Side-chain substitutions in a minibinder against a CdiI immunity protein

The target is a CdiI immunity protein domain-containing protein from an unclassified Pseudactinotalea.

Target sequence: MDTAAAGDAAGQTEPPESGEGPLRAGLADLGWECEDQSFDAELLSDAFFCSMDEEFFLGAGNFLEAGAMQDYLDEVVIALHCESFPEDEVIHWGIKDSWLFDGHDGTVPVIAESLDQLGVEQFSTPC

Starting binder, 78 residues: MKKLKRKIYRKLQGQLINIMAQVVSSDDKEGFLEEYRELWKELFEEVEKNPENRKELVKKFRKKVNELLEKYLRKKRQ

Predicted starting complex, target first:
Amino acid sequence: MDTAAAGDAAGQTEPPESGEGPLRAGLADLGWECEDQSFDAELLSDAFFCSMDEEFFLGAGNFLEAGAMQDYLDEVVIALHCESFPEDEVIHWGIKDSWLFDGHDGTVPVIAESLDQLGVEQFSTPC
Amino acid sequence: MKKLKRKIYRKLQGQLINIMAQVVSSDDKEGFLEEYRELWKELFEEVEKNPENRKELVKKFRKKVNELLEKYLRKKRQ
């Protein structure tokens, strides 16, 4: 049963202004619990972190510059992770437009299916 | 224990995108990253000793990362 959207009761706006983008909203619709992350407006326009069942995780950041995204991917997502787990580790990430998804295991079906439904291109590389 | 460490690492990596993106684009990244690696070593050693305390240990780790970031941001204010 849908409840009609609240009008302008005591507040000034109908639905509250949402800073939520379609990727975060789509993940919430798929059952993920998501929260905003602090972000630096010079490098990221938005960032969030999602979890499911306290077991599955997705981090996401929207980079204002492709070079900054690439540097982060090379140095943090891949190089630092591979240093910490040098044997038998596979690094996973996702990209949609200027969004980078990080912090997940792409072999987990619910993660892979969620990203696929949102049109996020999925990548991996062995260390 | 390796699976637990990997899970902790992946979760925190996802939570720290905004901080680490700032670091990588800075002139001081090498110094930050050296200390950051040390923070990870400390965290994993403590988790190995007391895995049941991992939530509090992670909370302390996050505090230390924020303090480290502030240390390097102050250098830029000269």
């Amino acid at each position: 049963m849908d409840t009609a959207a609240a009008g302008d009761a005591a507040g000034q706006t109908e639905p509250p202004e949402s800073g939520e983008g379609p990727l975060r909203a789509g993940l919430a619709d798929l059952g993920w619990e998501c929260e905003d992350q602090s972000f630096d407006a010079e490098l990221l326009s938005d960032a969030f972190f999602c979890s499911m069942d306290e077991e599955f995780f997705l981090g996401a950041g929207n980079f204002l510059e492709a070079g900054a995204m690439q540097d982060y991917l090379d140095e943090v997502v891949i190089a630092l992770h591979c240093e910490s787990f040098p044997e038998d580790e596979v690094i996973h990430w996702g990209i949609k437009d200027s969004w980078l998804f990080d912090g997940h295991d792409g072999t987990v079906p619910v993660i892979a299916e969620s990203l696929d439904q949102l049109g996020v291109e999925q990548f991996s590389t062995p260390c | 224990m390796k699976k637990l460490k990997r899970k902790i690492y992946r979760k925190l990596q996802g939570q720290l995108i905004n901080i680490m993106a700032q670091v990588v684009s800075s002139d001081d990244k090498e110094g930050f990253l050296e200390e950051y690696r040390e923070l990870w070593k400390e965290l994993f050693e403590e988790v190995e000793k007391n895995p049941e305390n991992r939530k509090e240990l992670v909370k302390k780790f996050r505090k230390k990362v924020n303090e480290l970031l502030e240390k390097y941001l102050r250098k830029k204010r000269q």

Every structure and effect here is computed, and none has been confirmed by experiment.

1. Following Y9→L/R37→Y, the binder is predicted to bind much more weakly. On binder helix 1, Y9 lies against target H81, S84 and F85 and hydrogen-bonds to the H81 backbone. Leucine reaches target L80 but gives up that bond and S84. On helix 2, Y37 trades arginine's salt bridge with target E83 for a hydrogen bond to the target E75 backbone. Losing either the ring or the charge could be costly. The starting design remains the incumbent, the best so far.

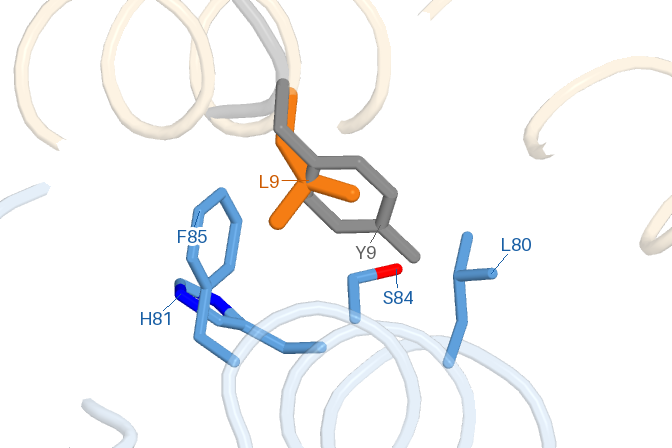
Y9→L beside target L80, H81, S84 and F85, with the old side chain gray, the new one orange and target residues blue. Dashes in these pictures mark polar contacts in a single prediction; the text counts only contacts that most of the models share.

2. Next is K29→Q/L33→F, and predicted affinity worsens. In helix 2, the larger F33 reaches target E75, V76 and L80, where leucine only grazed L80. Neutral Q29, however, cannot keep the salt bridge to target E75. The extra packing may not repay that loss, and the mutant is dropped.

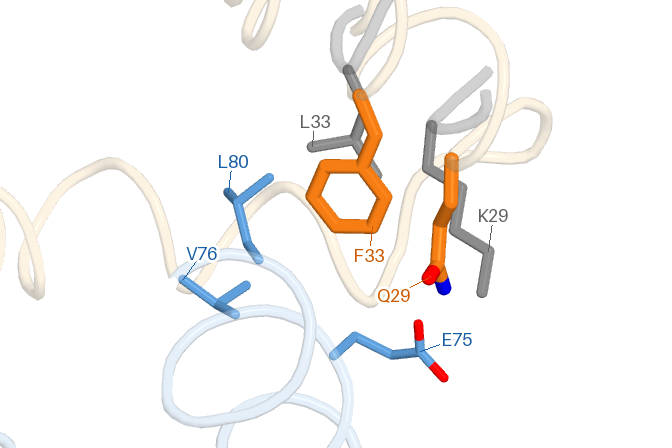
K29→Q/L33→F with target E75, V76 and L80.

3. When R6→Q/G14→E is introduced, the modelled complex is far weaker. The mutant cannot be placed reliably, so only the old contacts offer clues. Binder R6 pairs with target E89, while binder G14 sits near target F49, G59, D102 and G103. Glutamate there would plausibly crowd the surface and repel D102. The incumbent stands.

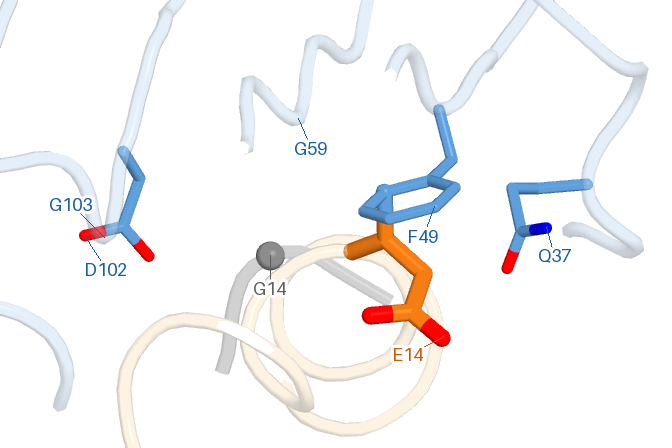
G14→E among target Q37, F49, G59, D102 and G103.

4. K7→P/R37→L greatly weakens predicted binding. Binder position 7 loses its contact with target F57, and proline, lacking a backbone NH, may distort helix 1. Binder L37 still touches target L80 but has no charge to offer target E83. Either could explain the drop, and neither is kept.

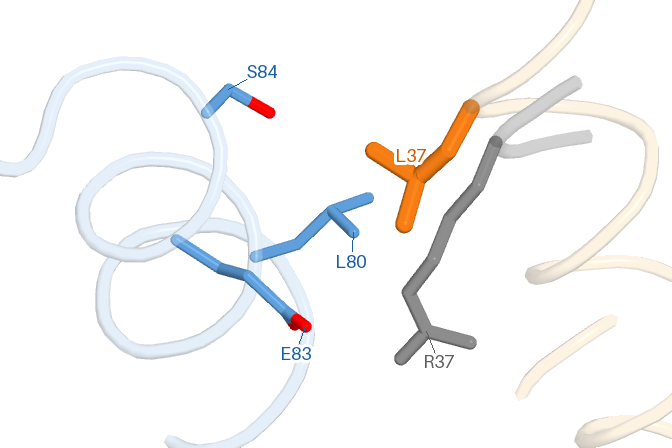
R37→L near target L80, E83 and S84.

5. Applied to the incumbent, S25→A/W40→R is predicted to favor binding. On helix 2, W40 has no stable contact with the target, whereas arginine hydrogen-bonds to target S84 and brings positive charge to an acidic protein. Binder A25 touches target L43 as serine did, and alanine generally suits a helix better. Elsewhere, binder Q13 gains target G103 and binder F44 loses target F85. The credit cannot be divided, and both substitutions carry forward.

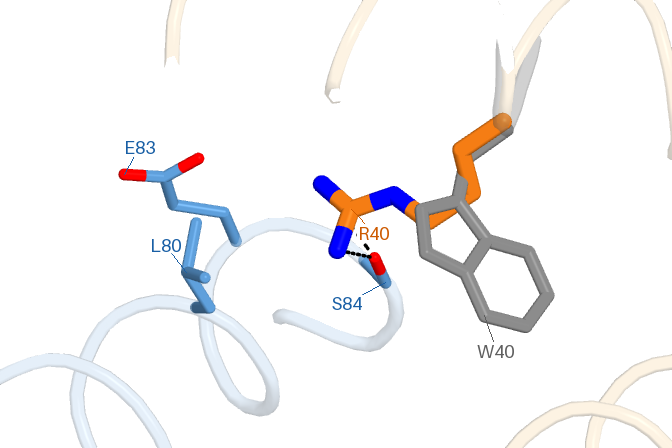
W40→R with target L80, E83 and S84.

6. Once K11→T/G14→Q is in place, the binder is expected to hold the target much more loosely. The long chain of binder K11 lies across target F49 and F57, and the shorter threonine holds neither. Binder Q14 picks up F49, but binder K5, Q13 and I17 each lose a contact, suggesting that bulk at position 14 unseats helix 1. The incumbent stays.

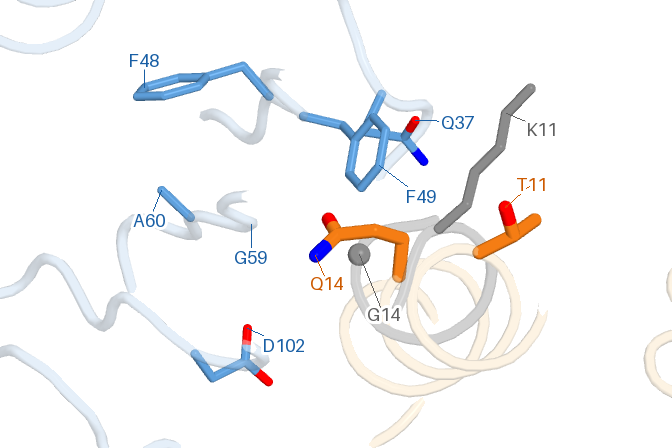
K11→T/G14→Q near target Q37, F49, G59 and D102, with the old binder superimposed on the new pose.

7. Following R6→W/I17→Y, the binder is predicted to bind far more weakly. No trustworthy arrangement emerges, so the new contacts are unknown. Tryptophan cannot replace R6's salt bridge to target E89, and tyrosine may be too large for I17's place against target G59, A60, Y72 and D102. Both are discarded.

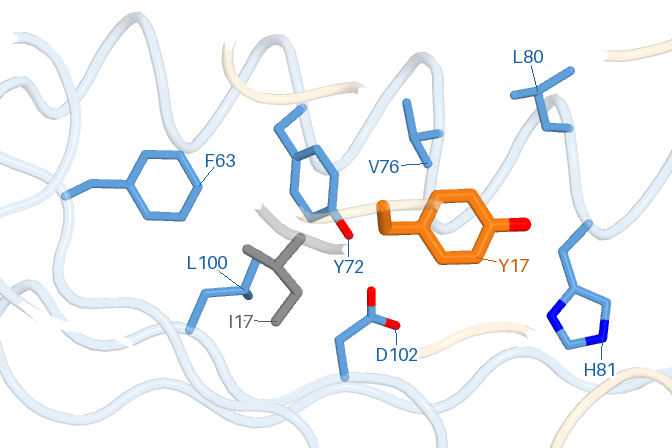
I17→Y near target F63, Y72, L100 and D102, with the mutant superimposed on the earlier design's pose.

8. With K29→N/R37→Y, computed affinity falls. Binder N29 no longer engages target E75, and binder Y37 keeps target L80 without pairing with target E83. Helix 2 thus loses salt bridges to both glutamates, which probably explains the decline. The incumbent is unchanged.

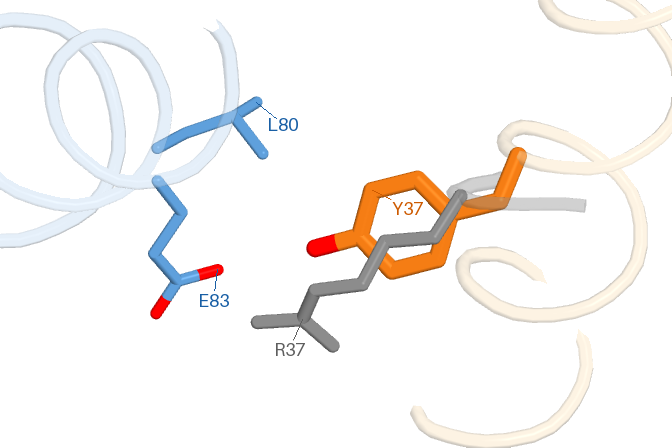
R37→Y beside target L80 and E83.

9. When Y9→W/R10→L is introduced, the predicted complex is tighter. Binder W9 gives up tyrosine's hydrogen bonds to the target backbone but keeps a broad ring against target H81 and F85. Binder L10 exchanges salt bridges with target E89 and D105 for packing against target H81, G103 and H104. Binder R6 now pairs with D105 as well as E89, perhaps covering for the missing arginine, and binder I17 gains target F63. Neither substitution is tested alone, and this mutant becomes the incumbent.

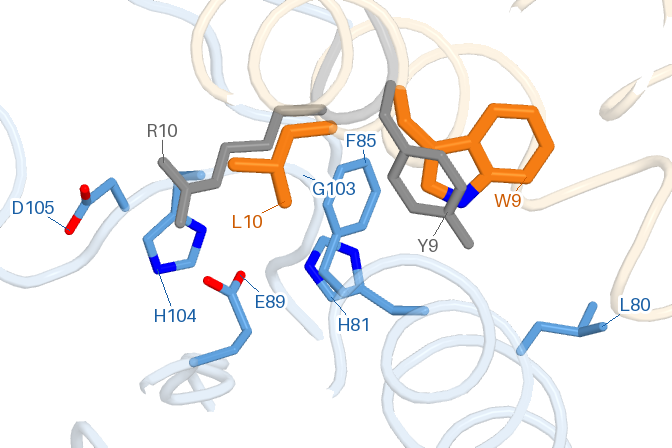
Y9→W/R10→L with target H81, F85, E89, G103, H104 and D105.

10. R6→A/F44→Y sharply weakens modelled binding. Binder A6 still touches target F85, but the salt bridges to target E89 and D105 vanish. On helix 2, the incumbent's F44 is back against target F85, which tyrosine only skims. The lost charge is a likely cause, although the added hydroxyl may contribute. The pair is set aside.

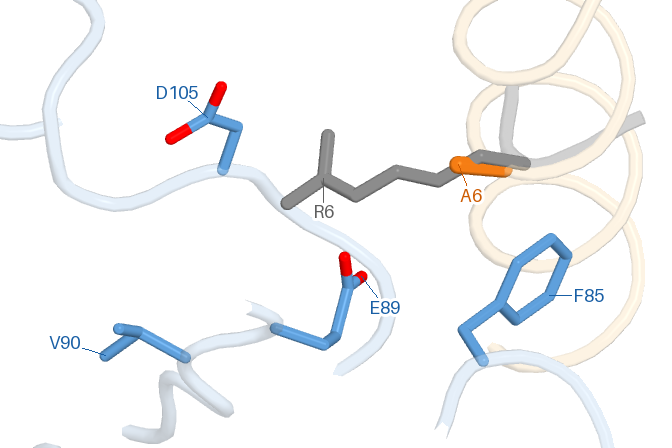
R6→A near target F85, E89, V90 and D105.

11. Applied to the incumbent, R6→A/K11→A is predicted to disfavor binding strongly. Neither alanine keeps a lasting contact, so helix 1 loses both its pairing with target E89 and D105 and the lysine's packing against target F49 and F57. Both sites seem to need a long side chain, and the incumbent holds.

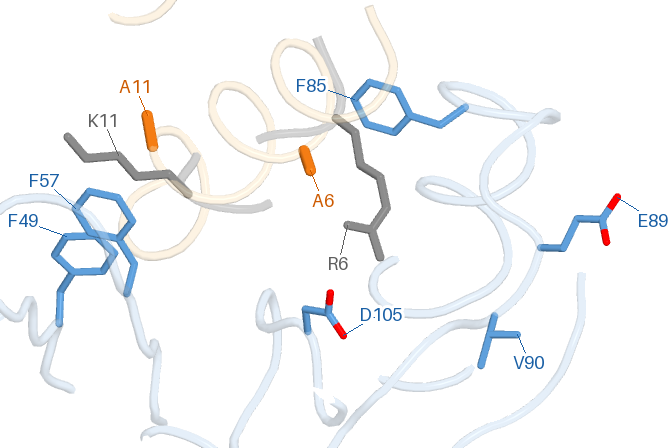
R6→A/K11→A with target F49, F57, F85, E89 and D105.

12. Once I17→F/R54→A is made, the binder is expected to bind more loosely. Binder F17 reaches additional target residues, including L44, G61 and L100, but binder K11, Q13 and M20 lose their packing against target F49, D102 and Y72, respectively. The ring may fit at its neighbors' expense. Binder position 54, on helix 3, has no stable target contact in either form, so the contacts cannot reveal its role. Neither change is retained.

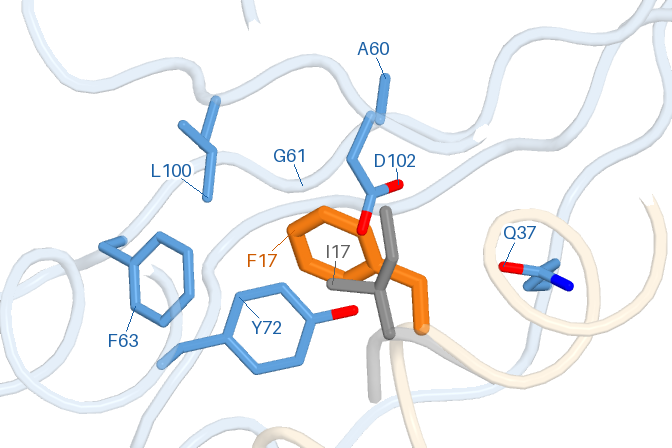
I17→F among target A60, G61, F63, Y72, L100 and D102.

13. Following K29→R/R37→E, predicted binding is much weaker. Binder R29 preserves the salt bridge to target E75. Binder E37 hydrogen-bonds to target S84, but puts a negative charge beside target E83, where there was an attraction before. Binder R6 also switches from target E89 to D88. The charge reversal is the likelier culprit, and the incumbent remains.

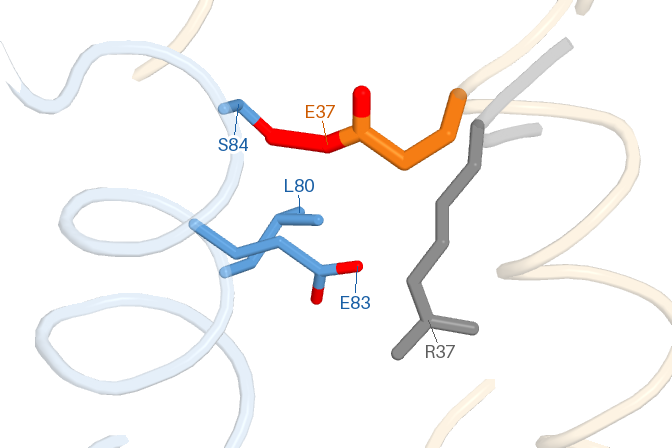
R37→E beside target L80, E83 and S84.

14. For A21→R/V24→I, computed affinity drops steeply. The small binder A21 sits against target F63, while arginine merely brushes target L43 and L44. Binder I24 keeps target D71 but loses E75. The whole binder shifts, disturbing contacts as far along helix 1 as R6, which suggests that arginine lacks room at position 21. The mutant is dropped.

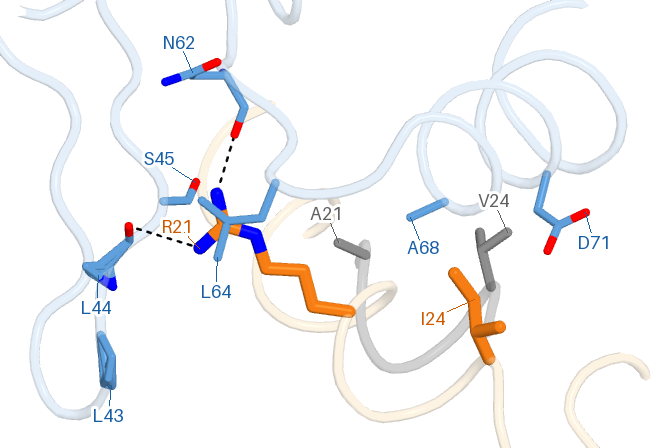
A21→R/V24→I near target L43, L44 and D71, with the old binder superimposed on the new pose.

15. When W9→H/N18→E is introduced, the modelled complex is weaker. Binder H9 stays against target H81 and F85 and adds a hydrogen bond to H81. Binder E18 bonds to the backbone of target F39 and D40 but leaves L44. The new bonds may not offset a smaller ring and another negative charge facing an acidic target. The incumbent stands.

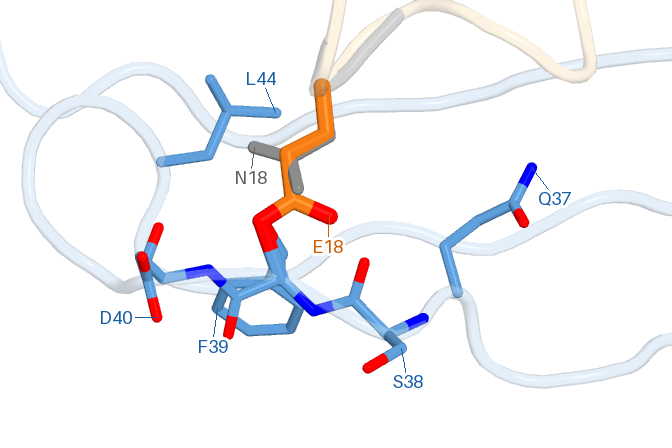
N18→E with target Q37, S38, F39, D40 and L44.

16. V24→Y/R40→H is predicted to weaken binding greatly. Binder Y24 adds target Y72 to its contacts with D71 and E75. The incumbent's R40, however, pairs with target E83 and hydrogen-bonds to target S84 and the L80 backbone, and the shorter, mostly neutral histidine does none of this. That loss may dominate, though tyrosine's bulk could also matter. Neither substitution is kept.

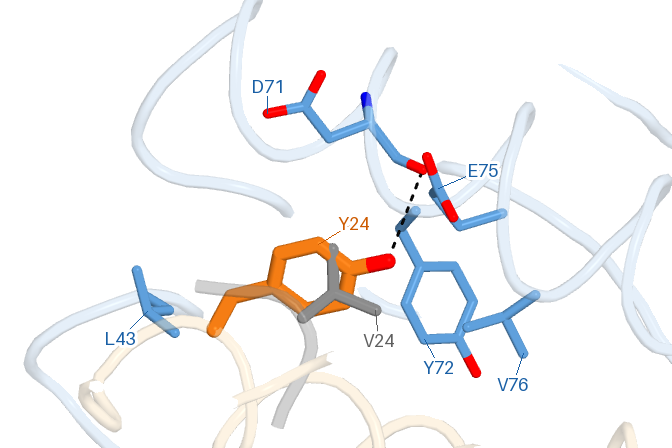
V24→Y near target L43, D71, Y72, E75 and V76.

The best design overall carries Y9→W/R10→L/S25→A/W40→R, from mutants 5 and 9. It has a confidently modelled interface and is predicted to bind better than the starting binder.

Final sequence: MKKLKRKIWLKLQGQLINIMAQVVASDDKEGFLEEYRELRKELFEEVEKNPENRKELVKKFRKKVNELLEKYLRKKRQ

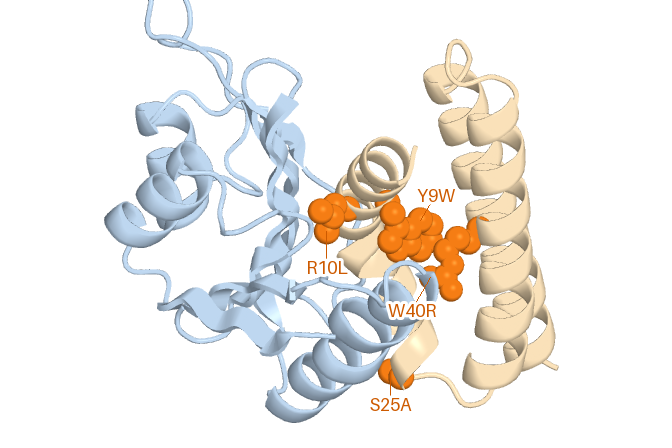
The whole final complex, with the target pale blue, the binder pale orange and side chains that differ from the start as orange spheres.

The predictions favor long, positively charged binder side chains facing the target's acids: R6 at target E89 and D105, K29 at target E75, and R37 and R40 at target E83. They also favor a large aromatic at binder position 9 together with leucine at 10, covering the surface around target H81 and F85. Further along helix 1, the preferred arrangement has a long K11 across target F49 and F57, a medium-sized hydrophobic I17 against target F63 and Y72, and small residues at positions 14 and 21.

Because every substitution comes in a pair, these preferences for single positions are inferences. On that basis, avoid removing or reversing the charges at binder positions 6, 29, 37 and 40, putting proline in helix 1, or adding bulk at 14, 17 and 21. In these models, a new contact often fails to make up for the ones lost elsewhere.